Exploring a minibinder's interface with KdsC

The target is the bacterial 3-deoxy-D-manno-octulosonate 8-phosphate phosphatase KdsC.

Target sequence: MNYKTKLSSIKLFAFDYDGVFTNGTVYLMPDGSMARTASARDGFAVQWAVKQGLELAVITGGKEEPVRWRMEGLGVKEVHLGASDKLAAVRALAERKRLSLEEIAYMGDDLNDLKALQAVGLSACPFDAVAEVRDVVDWVVPEGGGQGCVRNMIEQAMKLRGLWTSEEGHRW

Starting minibinder: MIEYKVVNLKEFLESIKNGLKVSAFMDGSGEIKPMTNEEAIALLEKAISDGDTDMIVWVPISN

The two are predicted to dock like this:
Amino acid sequence: MNYKTKLSSIKLFAFDYDGVFTNGTVYLMPDGSMARTASARDGFAVQWAVKQGLELAVITGGKEEPVRWRMEGLGVKEVHLGASDKLAAVRALAERKRLSLEEIAYMGDDLNDLKALQAVGLSACPFDAVAEVRDVVDWVVPEGGGQGCVRNMIEQAMKLRGLWTSEEGHRW
Amino acid sequence: MIEYKVVNLKEFLESIKNGLKVSAFMDGSGEIKPMTNEEAIALLEKAISDGDTDMIVWVPISN
């Protein structure tokens, strides 16, 4: 089954943060504070999707509040920091939203995402994900982490629903 | 409360050249590796040369 057929059935889109919204690199300052990267084109897509009613979630093992501030600032209400067990987090999210795992998409890039990727209805990874992830997902997105892979998924999902080019999108 | 500023990669690079210290980086596995400012500069110059123009950086504002 191709990923576009599965994508049309998805009701919740969940993403890892590091290596998905970023290229995986975090710069540490001497005082222990952190600088993180993000993609502006992912940011537009997330904000537009939330405005159009798509259900998005971020699930990360990271504990740093700038991730929450970034994602909540874009309108994402499901931001889960410190999630060491990604599958457990996805299952808990599915239960709260009354969704089957078949109705959830998950994008991840590394070994700690494998169990979640294998459990969801649509699994995806950025182009530069580790080989073990690339070998099992339904969809290897052509963009790398931090290079617009999140936007690609959202854009495709919204196009399938007729939502991407609505008049309100031009009024950002 | 920690405040952040949003800059592009070129602005982040210039901050490091102008005295912002970087001491380490953390890769996707969570492993922390020491990093000098010279190494950070080299990494950012490569990313800019590779055309990563849509990247932004959340930089903490230290007191």

Every structure and binding outcome here is a prediction from modeling, not a measurement.

The first candidate puts p.Ser23Val into strand 2 of the starting binder, our initial parent. Ser23 hydrogen-bonds to the backbone of target Leu28 through both its backbone and its side chain. Predicted binding is essentially unchanged. Valine keeps the backbone pairing and meets target Met29 and Pro30, which may offset the lost hydroxyl. Serine stays.

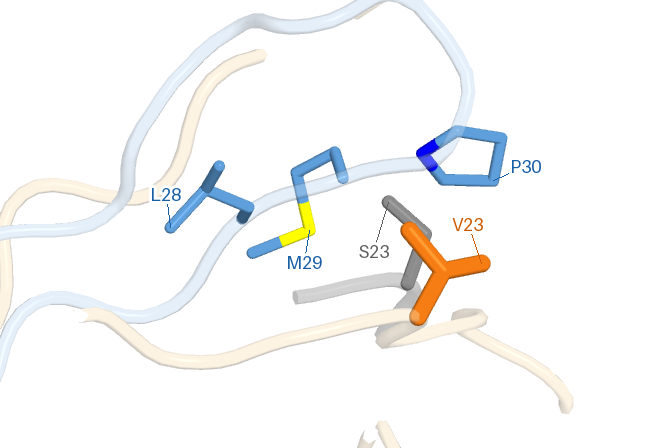
The p.Ser23Val substitution, with the old side chain in gray, the new one in orange and target Leu28, Met29 and Pro30 in blue. Each close-up shows one of several predicted models, with close polar atoms joined by dashes; only those that persist from model to model count as bonds in the text.

In binder strand 4, p.Ile56Thr changes a residue that rests against target Ala38 and pairs with its backbone. The candidate scores about level with the parent and is set aside. Threonine preserves the pairing and replaces the packing with a hydrogen bond to the same backbone, apparently an even trade.

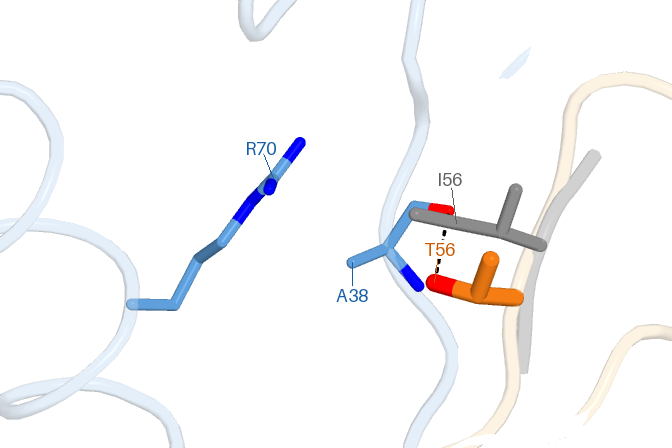
The p.Ile56Thr substitution beside target Ala38 and Arg70.

Further along that strand, p.Val59Arg replaces a valine that only grazes target Ala35. Predicted affinity decreases, so valine remains. There is no reliable model of the complex to explain why, though a long, charged side chain may be hard to accommodate here.

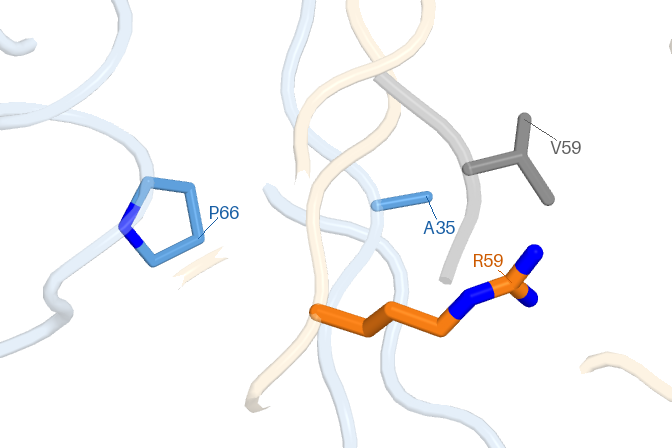
The p.Val59Arg candidate laid onto the parent's pose, near target Ala35 and Pro66.

Next comes p.Val22Asn, in a binder loop where valine leans on target Tyr27. This candidate is predicted to bind far worse and is dropped. Its placement on the target is uncertain, but a polar amide is plausibly a poor substitute for a hydrophobic group beside the aromatic ring.

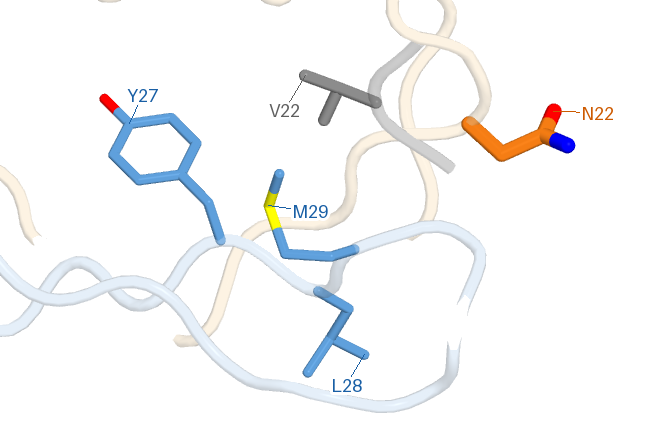
The p.Val22Asn substitution with target Tyr27, Leu28 and Met29.

In the binder's first helix, p.Phe12Ser removes a ring that contacts target Tyr27 and Ala35. Predicted binding is sharply reduced, and the parent stands. No dependable binding geometry emerges. Small, polar serine probably leaves a gap that could disturb both the interface and the binder's own fold.

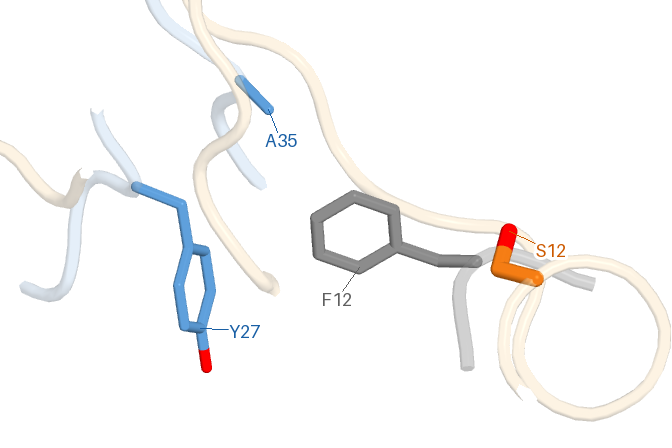
The p.Phe12Ser candidate overlaid on the parent's pose, with target Tyr27 and Ala35.

Back in strand 2, p.Met26Trp enlarges a binder residue that touches target Val26 and Met34 and pairs with the valine's backbone. Predicted affinity holds roughly steady, and methionine is retained. Tryptophan maintains the interactions with target Val26 but loses Met34, while binder Ser23 loses its side-chain hydrogen bond. Extra bulk seems to offer little here.

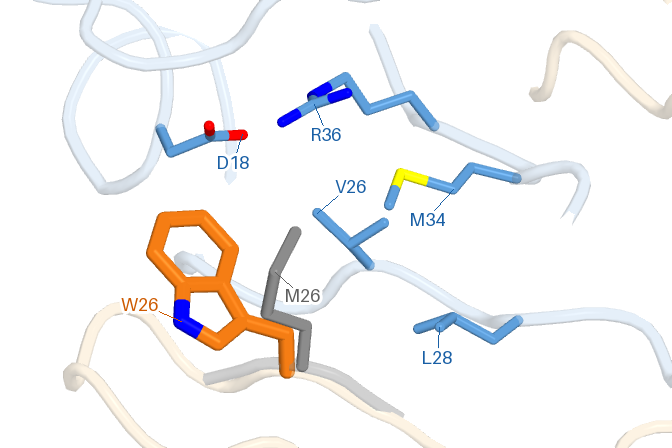
The p.Met26Trp substitution among target Val26, Leu28, Met34 and Arg36.

The substitution p.Gly28Lys adds a side chain to a binder loop residue whose backbone hydrogen-bonds to target Gly24. Predicted binding is about the same, so the parent is kept. Lysine lies against Gly24, forms a salt bridge with target Asp109 and bonds to the backbone of target Asp128. Losing the original bond and restraining a flexible side chain may cancel those gains.

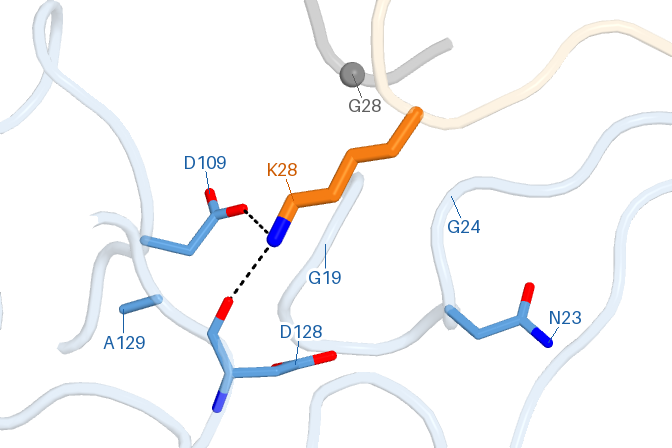
The p.Gly28Lys substitution with target Gly24, Asp109 and Asp128.

With p.Ala24Phe, a ring replaces the methyl group of a strand 2 alanine that nestles against target Leu28 and pairs with its backbone. The result is a poorer predicted binder, which is not kept. The complex cannot be modeled with confidence, so crowding between the paired strands is only a possible cause.

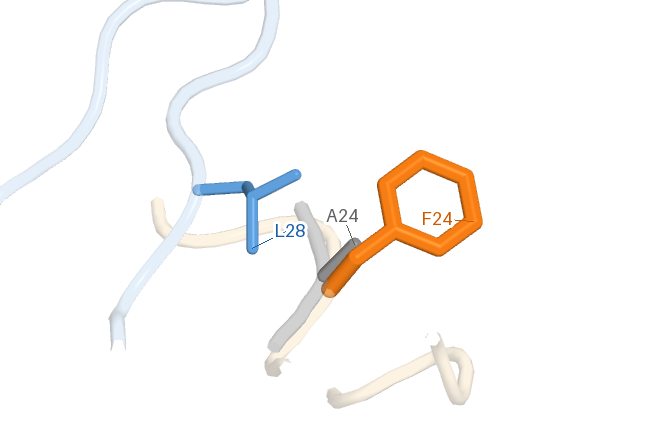
The p.Ala24Phe substitution next to target Leu28.

In strand 4, p.Met55Thr shortens a binder side chain that reaches target Thr37, Ala38 and Gly146. Predicted affinity increases greatly, and this candidate becomes the parent. Threonine retains only the Thr37 contact. Elsewhere, binder Asp54 gains a hydrogen bond to target Ser39, and binder Val22 and Phe25 pick up target Met29 and Tyr27, respectively, while contacts from binder Tyr4, Met26 and Asp52 to target Trp69, Met34 and Gln147 disappear. Beta-branched threonine suits strands and may help this one seat better, but the contacts alone do not explain so large a gain.

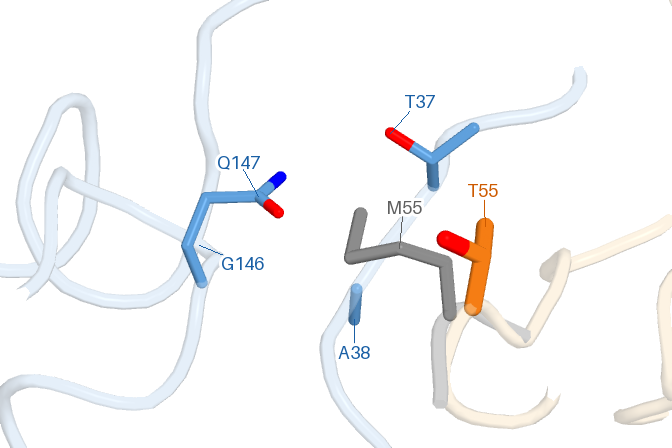
The p.Met55Thr substitution with target Thr37, Ala38, Gly146 and Gln147.

On this parent, p.Gly28Pro stiffens the binder loop where glycine now just brushes target Asn23 and Gly24. The candidate scores about the same and is not adopted. Proline settles against target Thr25 and binder Trp58 reaches target Val67, with no evident net benefit.

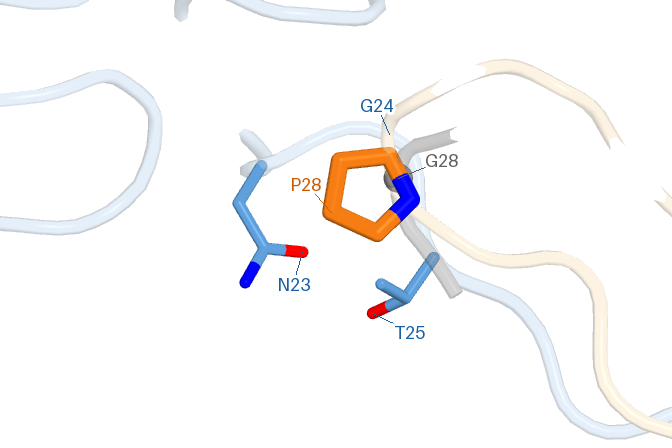
The p.Gly28Pro substitution beside target Asn23, Gly24 and Thr25.

The next candidate combines p.Phe12Ala and p.Asp27Leu. In the parent, Phe12 contacts target Tyr27, Met29 and Ala35, while Asp27 in strand 2 hardly reaches target Gly24. The pair scores far below the parent and is discarded, with no trustworthy bound structure. Loss of the ring is a likely cause, given the serine result at position 12, but the leucine could also contribute.

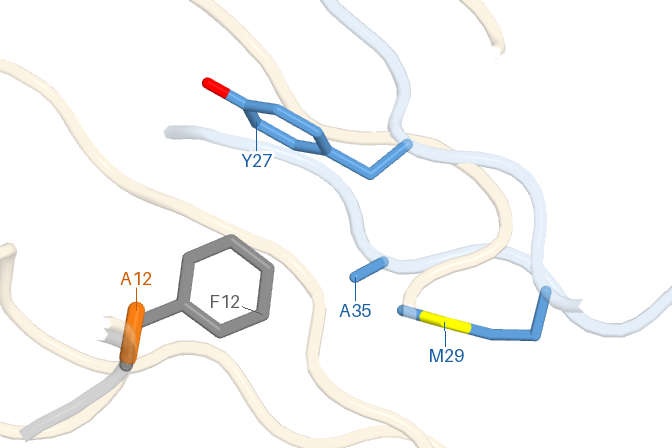
The p.Phe12Ala substitution laid onto the parent's pose, with target Tyr27, Met29 and Ala35.

In strand 4, p.Trp58Ile replaces a binder tryptophan that pairs with the backbone of target Arg36 and lies against Pro66 and Arg70 on a target helix. Predicted binding is improved, and isoleucine is carried forward. It keeps the pairing and the Arg70 contact, exchanging Pro66 for target Trp69. Binder Tyr4 also regains Trp69, although binder Val22 loses target Met29. A compact hydrophobic side chain may fit this helix more comfortably.

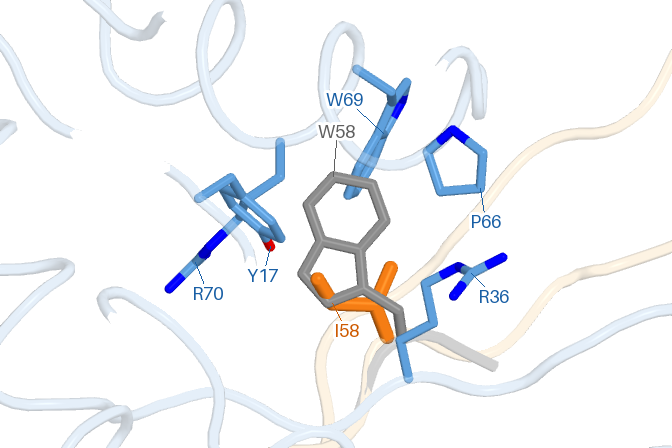
The p.Trp58Ile substitution among target Arg36, Pro66, Trp69 and Arg70.

Another pair, p.Ala24Ile and p.Ile58Thr, alters the binder's alanine against target Leu28 and its isoleucine against target Trp69 and Arg70. Predicted affinity decreases steeply, and neither is kept. Both positions hold their backbone bonds, and Ile24 still touches Leu28, but Thr58 loses Arg70. Binder Ser23 also leaves target Pro30, while binder Phe12 gains target Met29. Added bulk at 24, less hydrophobic surface at 58, or both could be responsible.

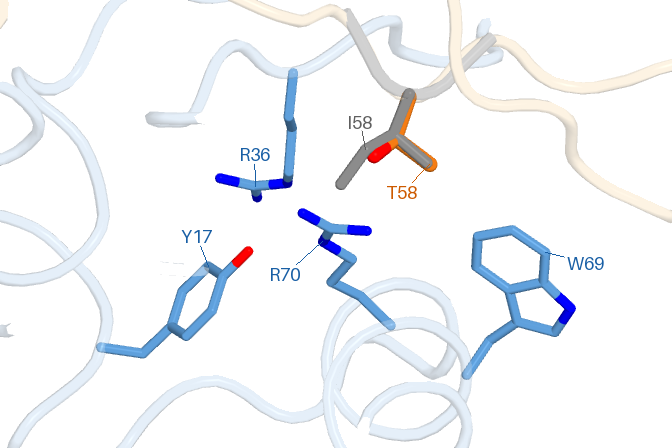
The p.Ile58Thr substitution with target Arg36, Trp69 and Arg70.

On its own, p.Ala24Met puts a long, flexible side chain where the binder's alanine meets target Leu28. This candidate is predicted to bind worse, so alanine stays. Methionine makes the same backbone bond and packs against the same residue, leaving the decline unexplained by contacts. Space may simply be tight.

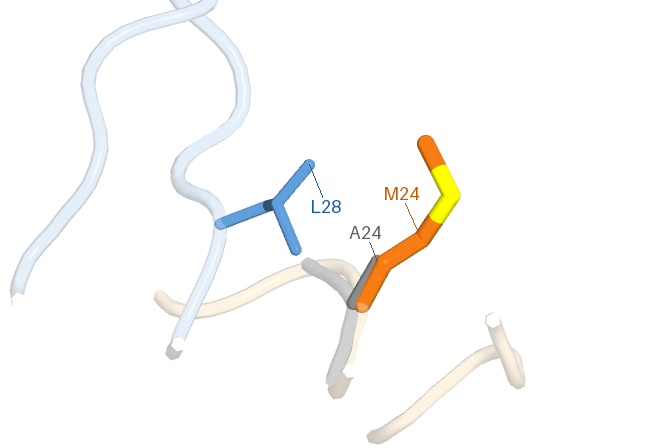
The p.Ala24Met substitution beside target Leu28.

The substitutions p.Met26Arg and p.Gly28Pro come together. Binder Met26 has packing and backbone contact with target Val26, and binder Gly28 skims target Asn23 and Gly24. The candidate is a better predicted binder and becomes the parent. Arginine preserves the Val26 interactions and adds a hydrogen bond to the backbone of target Gly24, while proline lightly touches target Asn23 and Thr25. Proline alone made little difference in an earlier parent, suggesting a role for arginine or for the combination, but arginine is not tested separately.

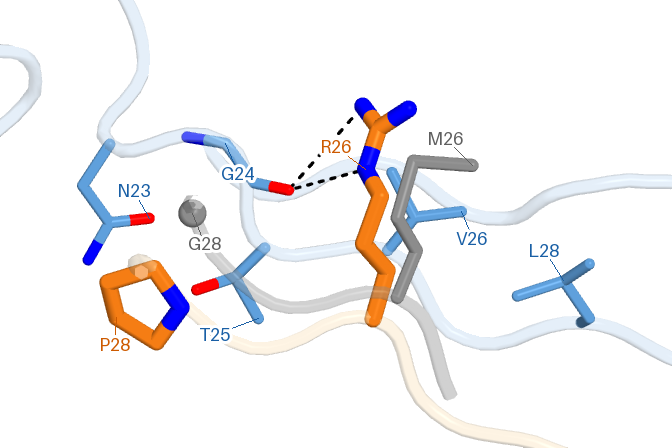
The p.Met26Arg and p.Gly28Pro substitutions with target Asn23, Gly24, Thr25 and Val26.

In binder strand 2, p.Phe25Ile replaces a ring resting on target Thr25 and Tyr27. Predicted binding is effectively unchanged, and phenylalanine remains. Isoleucine reaches both residues, so an aromatic ring seems unnecessary. Binder Ala24 loses its packing against target Leu28, and binder Arg26 comes near the like-charged target Arg36, without an apparent net cost.

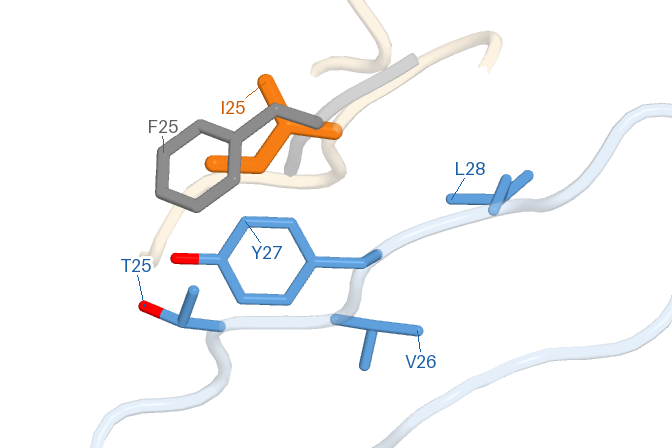
The p.Phe25Ile substitution along target Thr25, Val26, Tyr27 and Leu28.

With p.Ala24Tyr, a phenol ring goes where the binder's alanine touches and pairs with target Leu28. The candidate scores below the parent and is set aside. Tyrosine keeps both interactions, but binder Ser23 loses its side-chain bond to Leu28, and binder Arg26 approaches target Arg36. As with the other replacements at 24, extra volume may strain the fit.

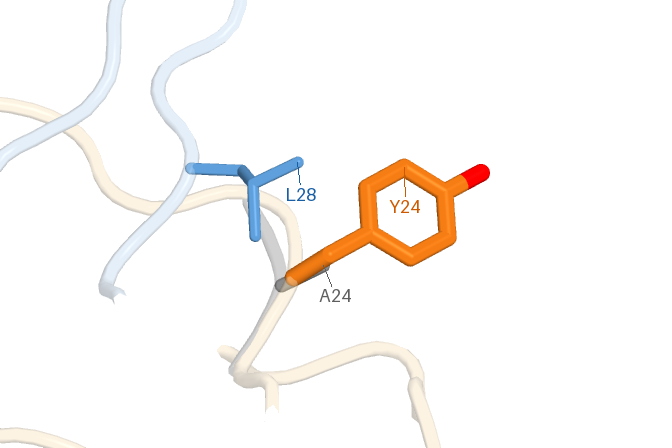
The p.Ala24Tyr substitution next to target Leu28.

The best design overall carries p.Met26Arg, p.Gly28Pro, p.Met55Thr and p.Trp58Ile. It is predicted to bind far better than the start, and its interface is modeled with confidence.

Final sequence: MIEYKVVNLKEFLESIKNGLKVSAFRDPSGEIKPMTNEEAIALLEKAISDGDTDTIVIVPISN

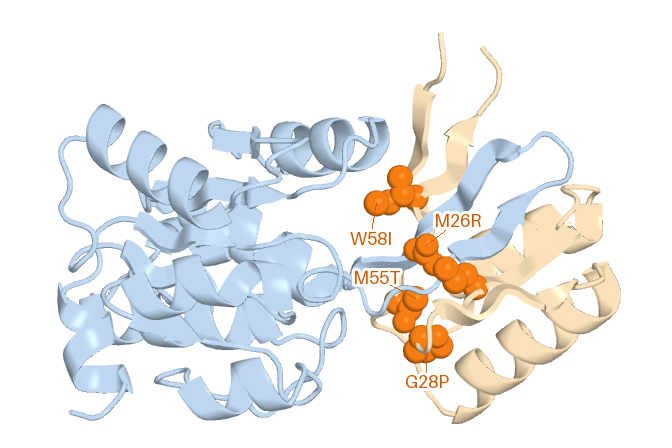
The whole final complex, with the target in pale blue, the binder in pale orange and side chains that differ from the start as orange spheres.

For this target, the predictions favor a binder that pairs its backbone with exposed strands. Binder positions 23, 24 and 26 bond to target Leu28 and Val26, while positions 54, 56 and 58 follow the target from Ala40 through Ala38 to Arg36. Around that framework, they favor hydrophobic cover for target Tyr27 from binder Phe12 and Val22, a small alanine at 24, a short, branched threonine at 55 and a compact, hydrophobic isoleucine at 58. Binder Arg26 and Pro28 are favored as a pair.

Binder positions 23, 25 and 56 tolerate the alternatives tried, and an added salt bridge from position 28 brings no predicted gain. The changes to avoid are shrinking binder Phe12, making Val22 polar, enlarging Ala24 and putting arginine at position 59.